Client: The target is a PAAR repeat-containing protein from Burkholderiaceae: MDRRFILKDDKTTHNGVVLDGIVGSSFDGRPLAYLGAPVSCHTCNTQGIIVSDGSPHTMSVMGKQVALENDLCQCKCEPLPKLVASQTMGSLTA

The starting nanobody is: QVQLVESGGGLVQPGGSLRLSCAASGFTFSDYNMNWVRQPPGKGLEWVSDIFRKVNLKTYADSVEGRFTIIRDNDKKMVYLQMTSLKTEDTAVYYCARGPTTDTLGPNLELLAYEGQGTQVTVSS

In silico complex, binder last:
């Protein structure tokens, strides 16, 4: 199953925004997001972090694990929001 | 036989631009992450940038981010380093290096394979 890379400024299913990316990384000029990156959540008015959806994450960039589409925003929402990829060109088979 | 041939170096003033080229042969170029590293005078190797084998994903050292761009052309088996806003600190011999076939990017000099002689970049008033 192919899972697209998440980038800085990508959204969640709950209108959240990924606030940070991997310093020094560039996918068409935008930094990659990573597990642990901060995410604003406007539904529960908290700042969460990206966590794995429970599947393996094998890509490492600058020492950080790359976030993939459908990874979760750890915040106060129930169920947790899912990350939505803005791009269609880059993915990993997971 | 694996070959990497660097070119395009030269003498340039601070604030100037250069484009380095690396011609690759003797291996399946599109299977490998590719890197630029440099050796300043009297110093060890310093990782500069790499580019992923599958998609247009790149990483850069802090010292060059925003000024240098790595580019690959799998059809021509070429890697380029477009350098702008050059500083005297960028003076070094620049090497193209073959990286791993894995999904790992970033500074990891121990995983790199070097075959070329490098190309000299001198940034001086």
């Amino acid at each position: 199953m192919d899972r697209r890379f998440i980038l800085k400024d990508d959204k969640t299913t709950h209108n959240g925004v990924v606030l940070d990316g991997i310093v020094g990384s560039s996918f068409d000029g935008r930094p990659l997001a990573y597990l642990g990156a901060p995410v604003s959540c406007h539904t529960c008015n908290t700042q969460g972090i990206i966590v794995s959806d429970g599947s393996p994450h094998t890509m490492s960039v600058m020492g950080k694990q790359v976030a993939l589409e459908n990874d979760l925003c750890q915040c106060k929402c129930e169920p947790l929001p899912k990350l939505v990829a803005s791009q269609t060109m880059g993915s990993l088979t997971a | 036989q694996v070959q990497l041939v660097e070119s395009g170096g030269g003498l340039v003033q601070p604030g100037g631009s250069l484009r380095l080229s690396c011609a690759a042969s003797g291996f399946t170029f599109s299977d490998y992450n590719m890197n630029w590293v440099r050796q300043p005078p009297g110093k060890g190797l310093e990782w500069v940038s790499d580019i992923f084998r599958k998609v247009n994903l790149k990483t850069y050292a802090d010292s060059v981010e925003g000024r240098f761009t790595i580019i690959r052309d799998n059809d021509k088996k070429m890697v380029y380093l477009q350098m702008t806003s050059l500083k005297t600190e960028d003076t070094a011999v620049y090497y193209c290096a073959r990286g791993p076939t894995t999904d790992t990017l970033g500074p990891n000099l121990e995983l790199l394979a070097y075959e070329g002689q490098g190309t000299q970049v001198t940034v001086s008033s």

Where do they meet?

Consultant: Mainly along target residues G24 to D28 and M59 to M62. Binder K58 and Y60 form backbone hydrogen bonds with the first stretch, D103 and L105 with the second. Binder F52 and L57 rest against target M59. All structures and binding effects here are computed and would need experiments to confirm them.

Client: What does D103M+T104Q do to the binder?

Consultant: It ranks lower than the start, which remains the parent. M103 keeps the backbone bond to target S60 and adds contact with target L92, while position 104 still only grazes S60. These contacts don't explain the drop.

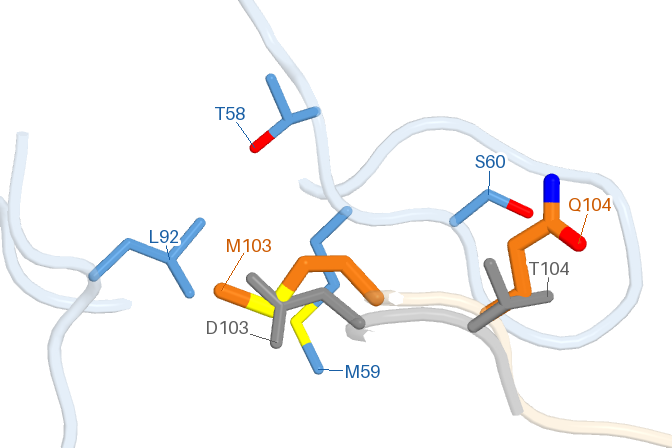
D103M+T104Q, with old side chains gray, new ones orange, and target T58, M59, S60 and L92 blue. Here and below, any dashes link polar atoms that lie close in one sampled model; the text goes by what most predictions agree on, which may be fewer bonds.

Client: And F52W?

Consultant: This mutant is predicted to bind more tightly and becomes the parent. Tryptophan keeps the contact with target M59 and also reaches target F5 and L92, so its larger ring probably covers this hydrophobic patch more fully.

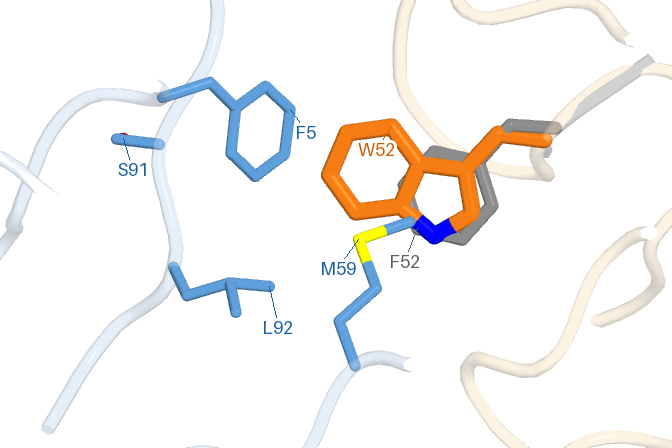
F52W beside target F5, M59, S91 and L92.

Client: What about N56R+T104I?

Consultant: It outperforms the parent in silico, and both changes carry forward. Where N56 only brushed the target, R56 lies against target F27, D28 and M89, forming a backbone bond and a salt bridge with D28. Position 104 still skims target S60, while W52 loses target L92 and V55 loses target F27. Arginine's long, positively charged side chain suits that spot, though neither change is tested alone.

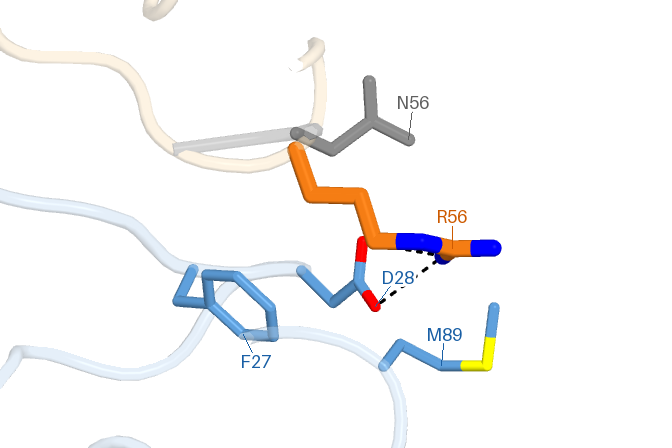
N56R beside target F27, D28 and M89.

Client: How does L57D+T59K fare?

Consultant: It is far less likely to bind, by the model, with no reliable placement on the target. In the parent, L57 touches target L32 and M59, and T59 touches target S25 and M62. Charges are probably costly on this largely nonpolar surface.

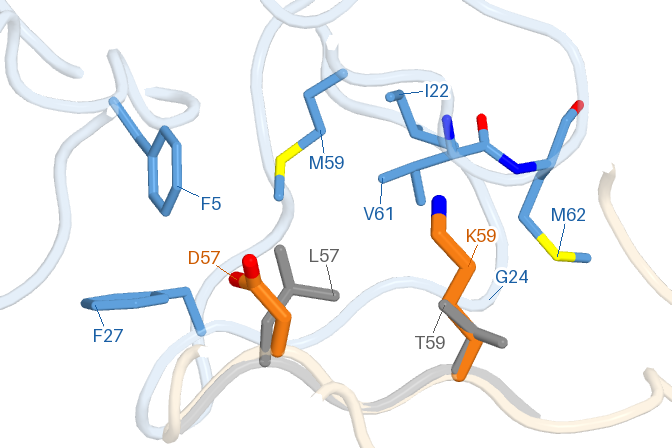
L57D+T59K laid onto the parent's pose, with target F5, G24, F27, M59, V61 and M62.

Client: L105M+A113S?

Consultant: It ranks about level, so the parent stays. Like leucine, M105 makes backbone bonds with target S60 and M62 and leans on target V61. Position 113 has no lasting contact either way.

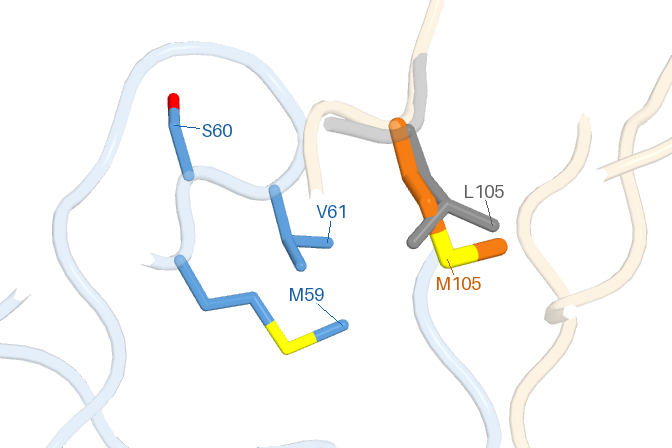
L105M beside target M59, S60 and V61.

Client: What happens with R56P+I104N?

Consultant: It underperforms in silico. Proline, lacking both charge and a backbone NH, gives up arginine's bonds to target D28. N104 gains a hydrogen bond to the backbone of target S60 and W52 regains target L92, but D103 loses its own bond to S60. The losses seem to outweigh the gains.

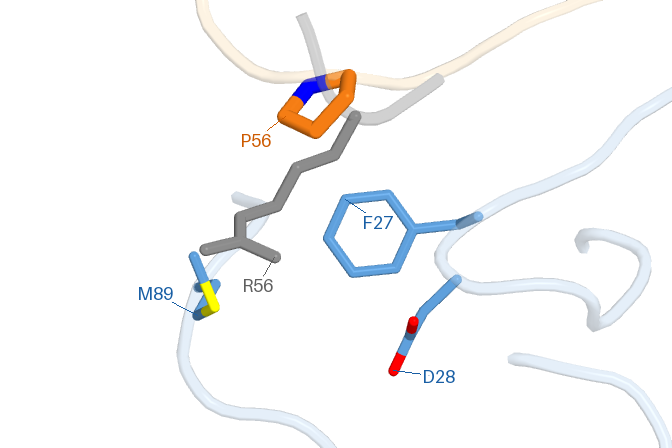
R56P beside target F27, D28 and M89.

Client: And R56K+L105W?

Consultant: Predicted binding is much weaker, and no convincing complex forms. Lysine keeps the charge but may not reproduce arginine's fit around target D28, while tryptophan may be too bulky beside target V61. Either could be responsible.

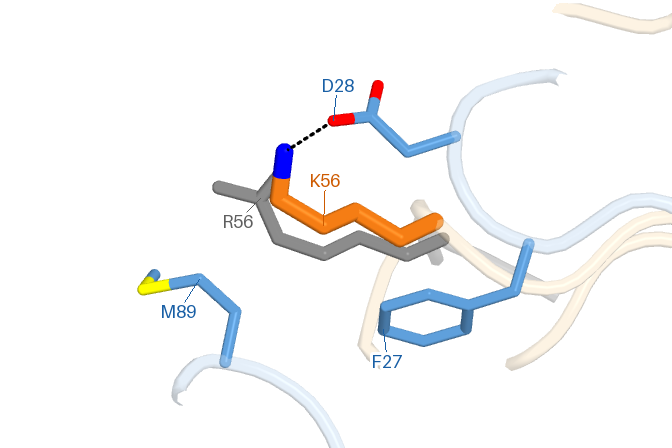
R56K with target F27, D28 and M89.

Client: What about L57T+L105G?

Consultant: That mutant ranks far lower, without a dependable pose. It removes the leucine side chains that cover target L32, M59 and V61, and glycine may also loosen the loop that bonds to target S60 and M62.

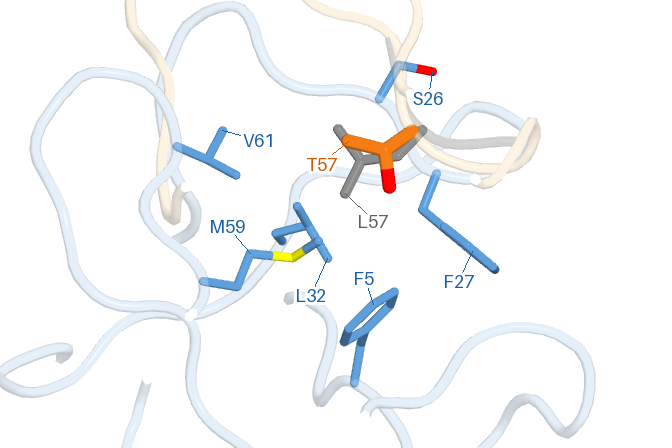
L57T laid onto the parent's pose, with target F5, S26, F27, L32, M59 and V61.

Client: What does L105M do alone?

Consultant: Predicted binding is essentially unchanged, and leucine stays. The backbone bonds persist, M105 adds contact with target M59, and L57 picks up target F5. Extra contacts need not improve a design.

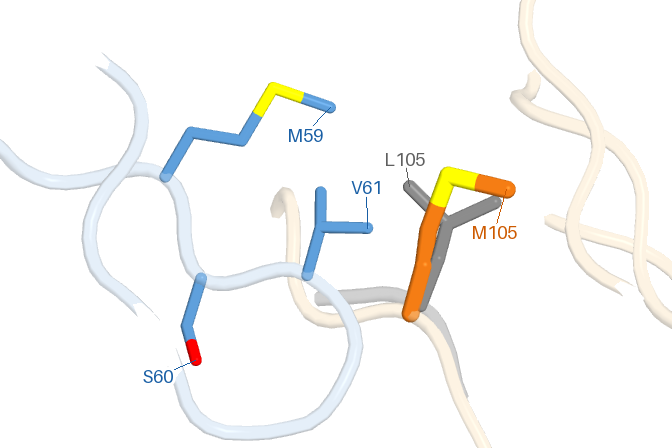
L105M with target M59, S60 and V61.

Client: How about D103L+L111E?

Consultant: This one ranks higher and becomes the parent. L103 keeps the backbone bond to target S60 but no longer rests on target M59, while W52 gains target G90. Position 111 makes no stable contact before or after. Removing a charge at the interface or adding one away from it might help, but the contacts don't settle which.

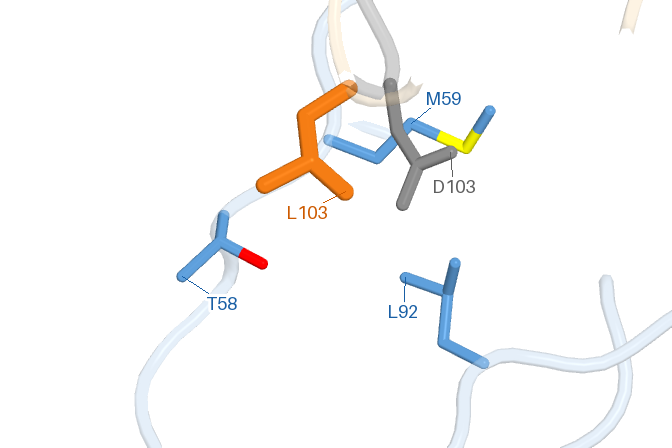
D103L beside target T58, M59 and L92.

Client: And W52S+R56N?

Consultant: It underperforms badly in silico. Serine loses tryptophan's hold on target F5, M59 and G90, and N56 merely brushes target S26 and F27, with no salt bridge. V55 gains contact with target F5, apparently too little to compensate.

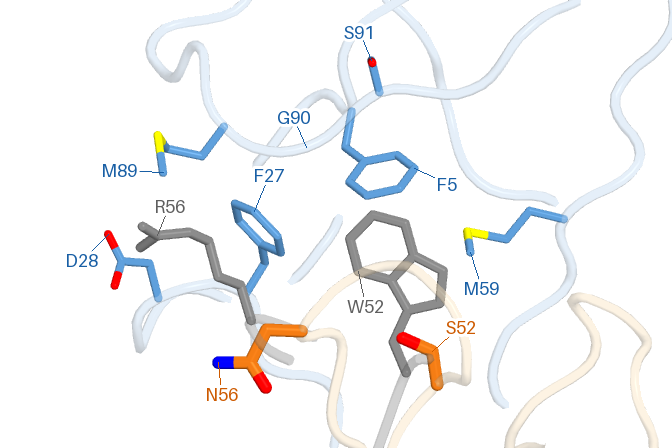
W52S+R56N among target F5, F27, D28, M59, M89 and G90.

Client: What does G106A do?

Consultant: It is predicted to bind much more weakly. Glycine only grazes target M62 and alanine makes no consistent contact, so contacts explain little. The loop may need a backbone shape or tight clearance that glycine allows.

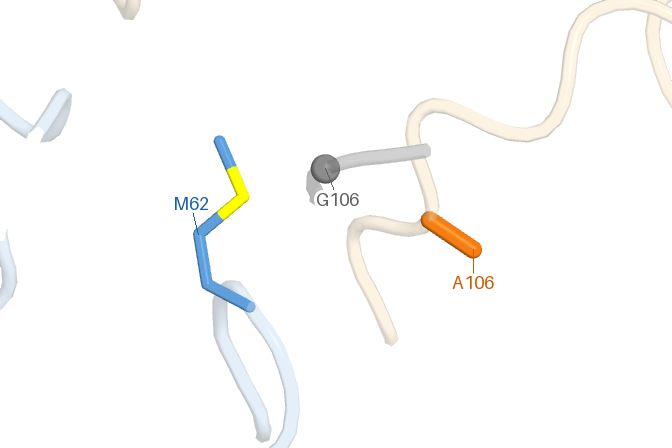
G106A near target M62.

Client: R56N+L103G?

Consultant: The pair ranks far below the parent. N56 hydrogen-bonds to target D28 but lacks the salt bridge and the reach to target F27 and M89. G103 retains the backbone bond to target S60, though it may make the loop too flexible. Both could contribute.

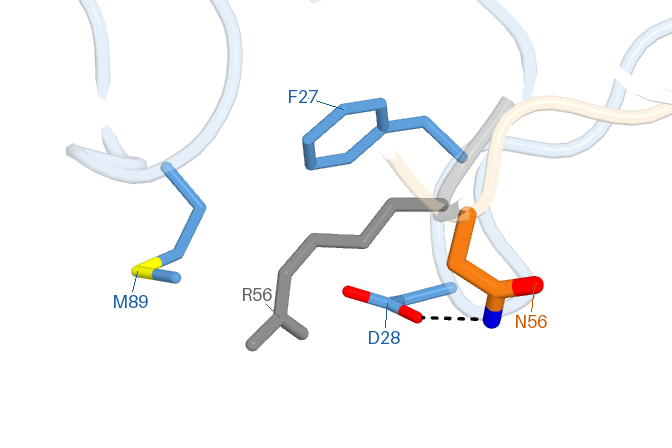
R56N beside target F27, D28 and M89.

Client: How does I104K fare?

Consultant: By the model, it is much less likely to bind. Isoleucine only skims target S60 and lysine finds no steady partner, yet the pose shifts. L105 gains target M59, while R56 loses its packing and backbone bond with target D28. A positive charge here may unsettle the wider interface.

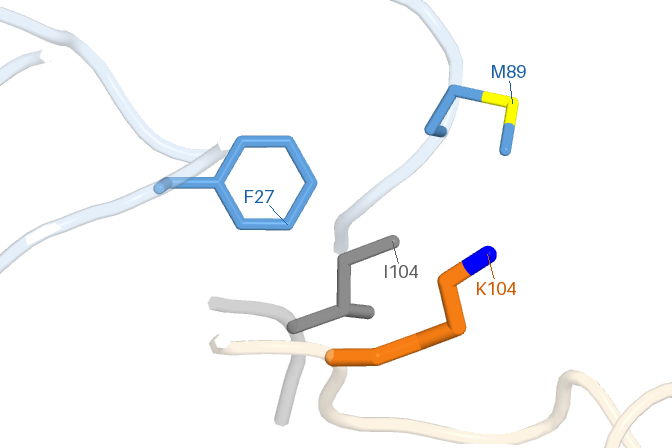
I104K, with the parent laid onto the new pose, and target F27 and M89.

Client: What about L57E+L105N?

Consultant: It ranks far lower and cannot be placed with confidence. The leucines touch target L32 and V61 respectively, and charged or polar replacements probably suit those greasy neighbours poorly.

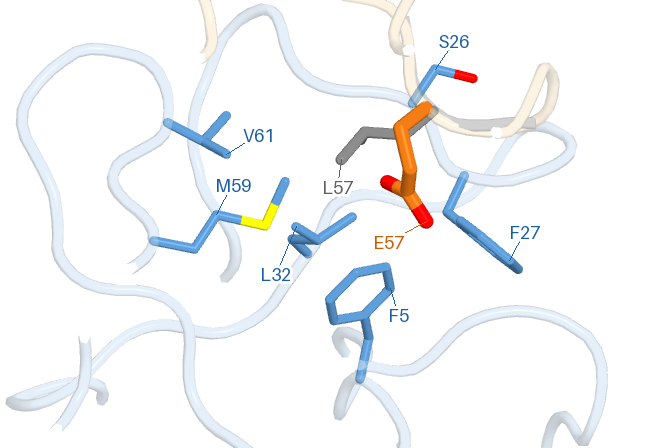
L57E laid onto the parent's pose, with target F5, S26, F27, L32, M59 and V61.

Client: And L57V+T59V?

Consultant: Weaker binding is predicted. V57 adds target F5 and M59 to its contact with L32, and V59 adds target V61. However, W52 trades target G90 for L92, and R56 loses its backbone bond to target D28. The valines may subtly alter how this stretch sits.

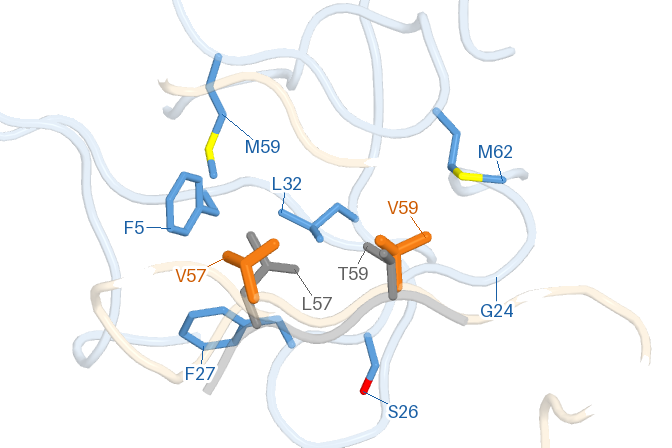
L57V+T59V among target F5, G24, S26, F27, L32, M59 and M62.

Client: What happens with L57F+L105T?

Consultant: It underperforms by a wide margin in silico, with no trustworthy pose. Phenylalanine may crowd the space by target L32, or threonine may cover target V61 poorly and disturb the neighbouring backbone bonds.

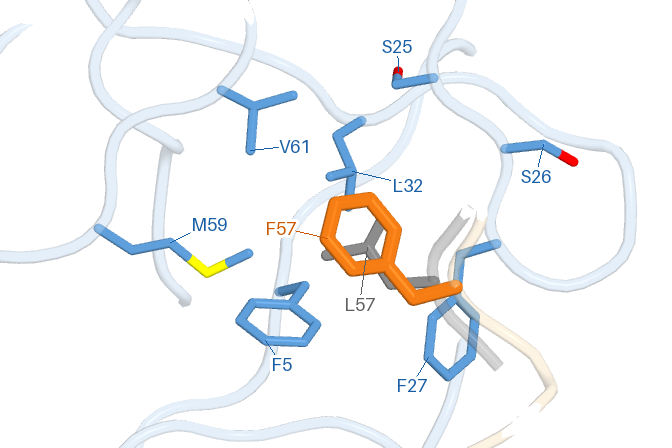
L57F with target F5, S25, S26, F27, L32, M59 and V61.

Client: Which design comes out best overall?

Consultant: The one carrying F52W+N56R+D103L+T104I+L111E, which ranks far higher than the start and has a confidently predicted interface: QVQLVESGGGLVQPGGSLRLSCAASGFTFSDYNMNWVRQPPGKGLEWVSDIWRKVRLKTYADSVEGRFTIIRDNDKKMVYLQMTSLKTEDTAVYYCARGPTTLILGPNLEELAYEGQGTQVTVSS

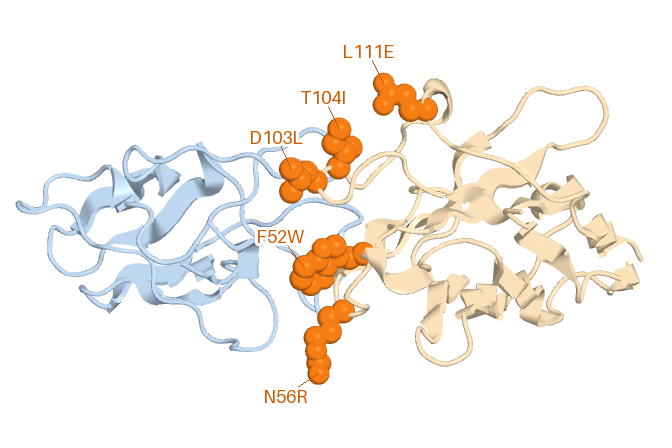
The final complex, with the target pale blue, the binder pale orange, and side chains that differ from the start as orange spheres.

Client: So what does this target want from a binder?

Consultant: The predictions favor backbone pairing along both stretches: binder R56, K58 and Y60 with target D28, S26 and G24, and binder L103 and L105 with target S60 and M62. Around that, they favor tryptophan at 52 over target F5 and M59, arginine at 56 beside target D28, leucine at 57, leucine or methionine at 105, and glycine at 106. Binder W47, T59 and P107 gather around target M62.

They argue against lysine at 104 and alanine at 106. On the less direct evidence of paired changes, they also discourage replacing R56, shrinking W52, or putting polar, charged or aromatic side chains in place of the leucines at 57 and 105.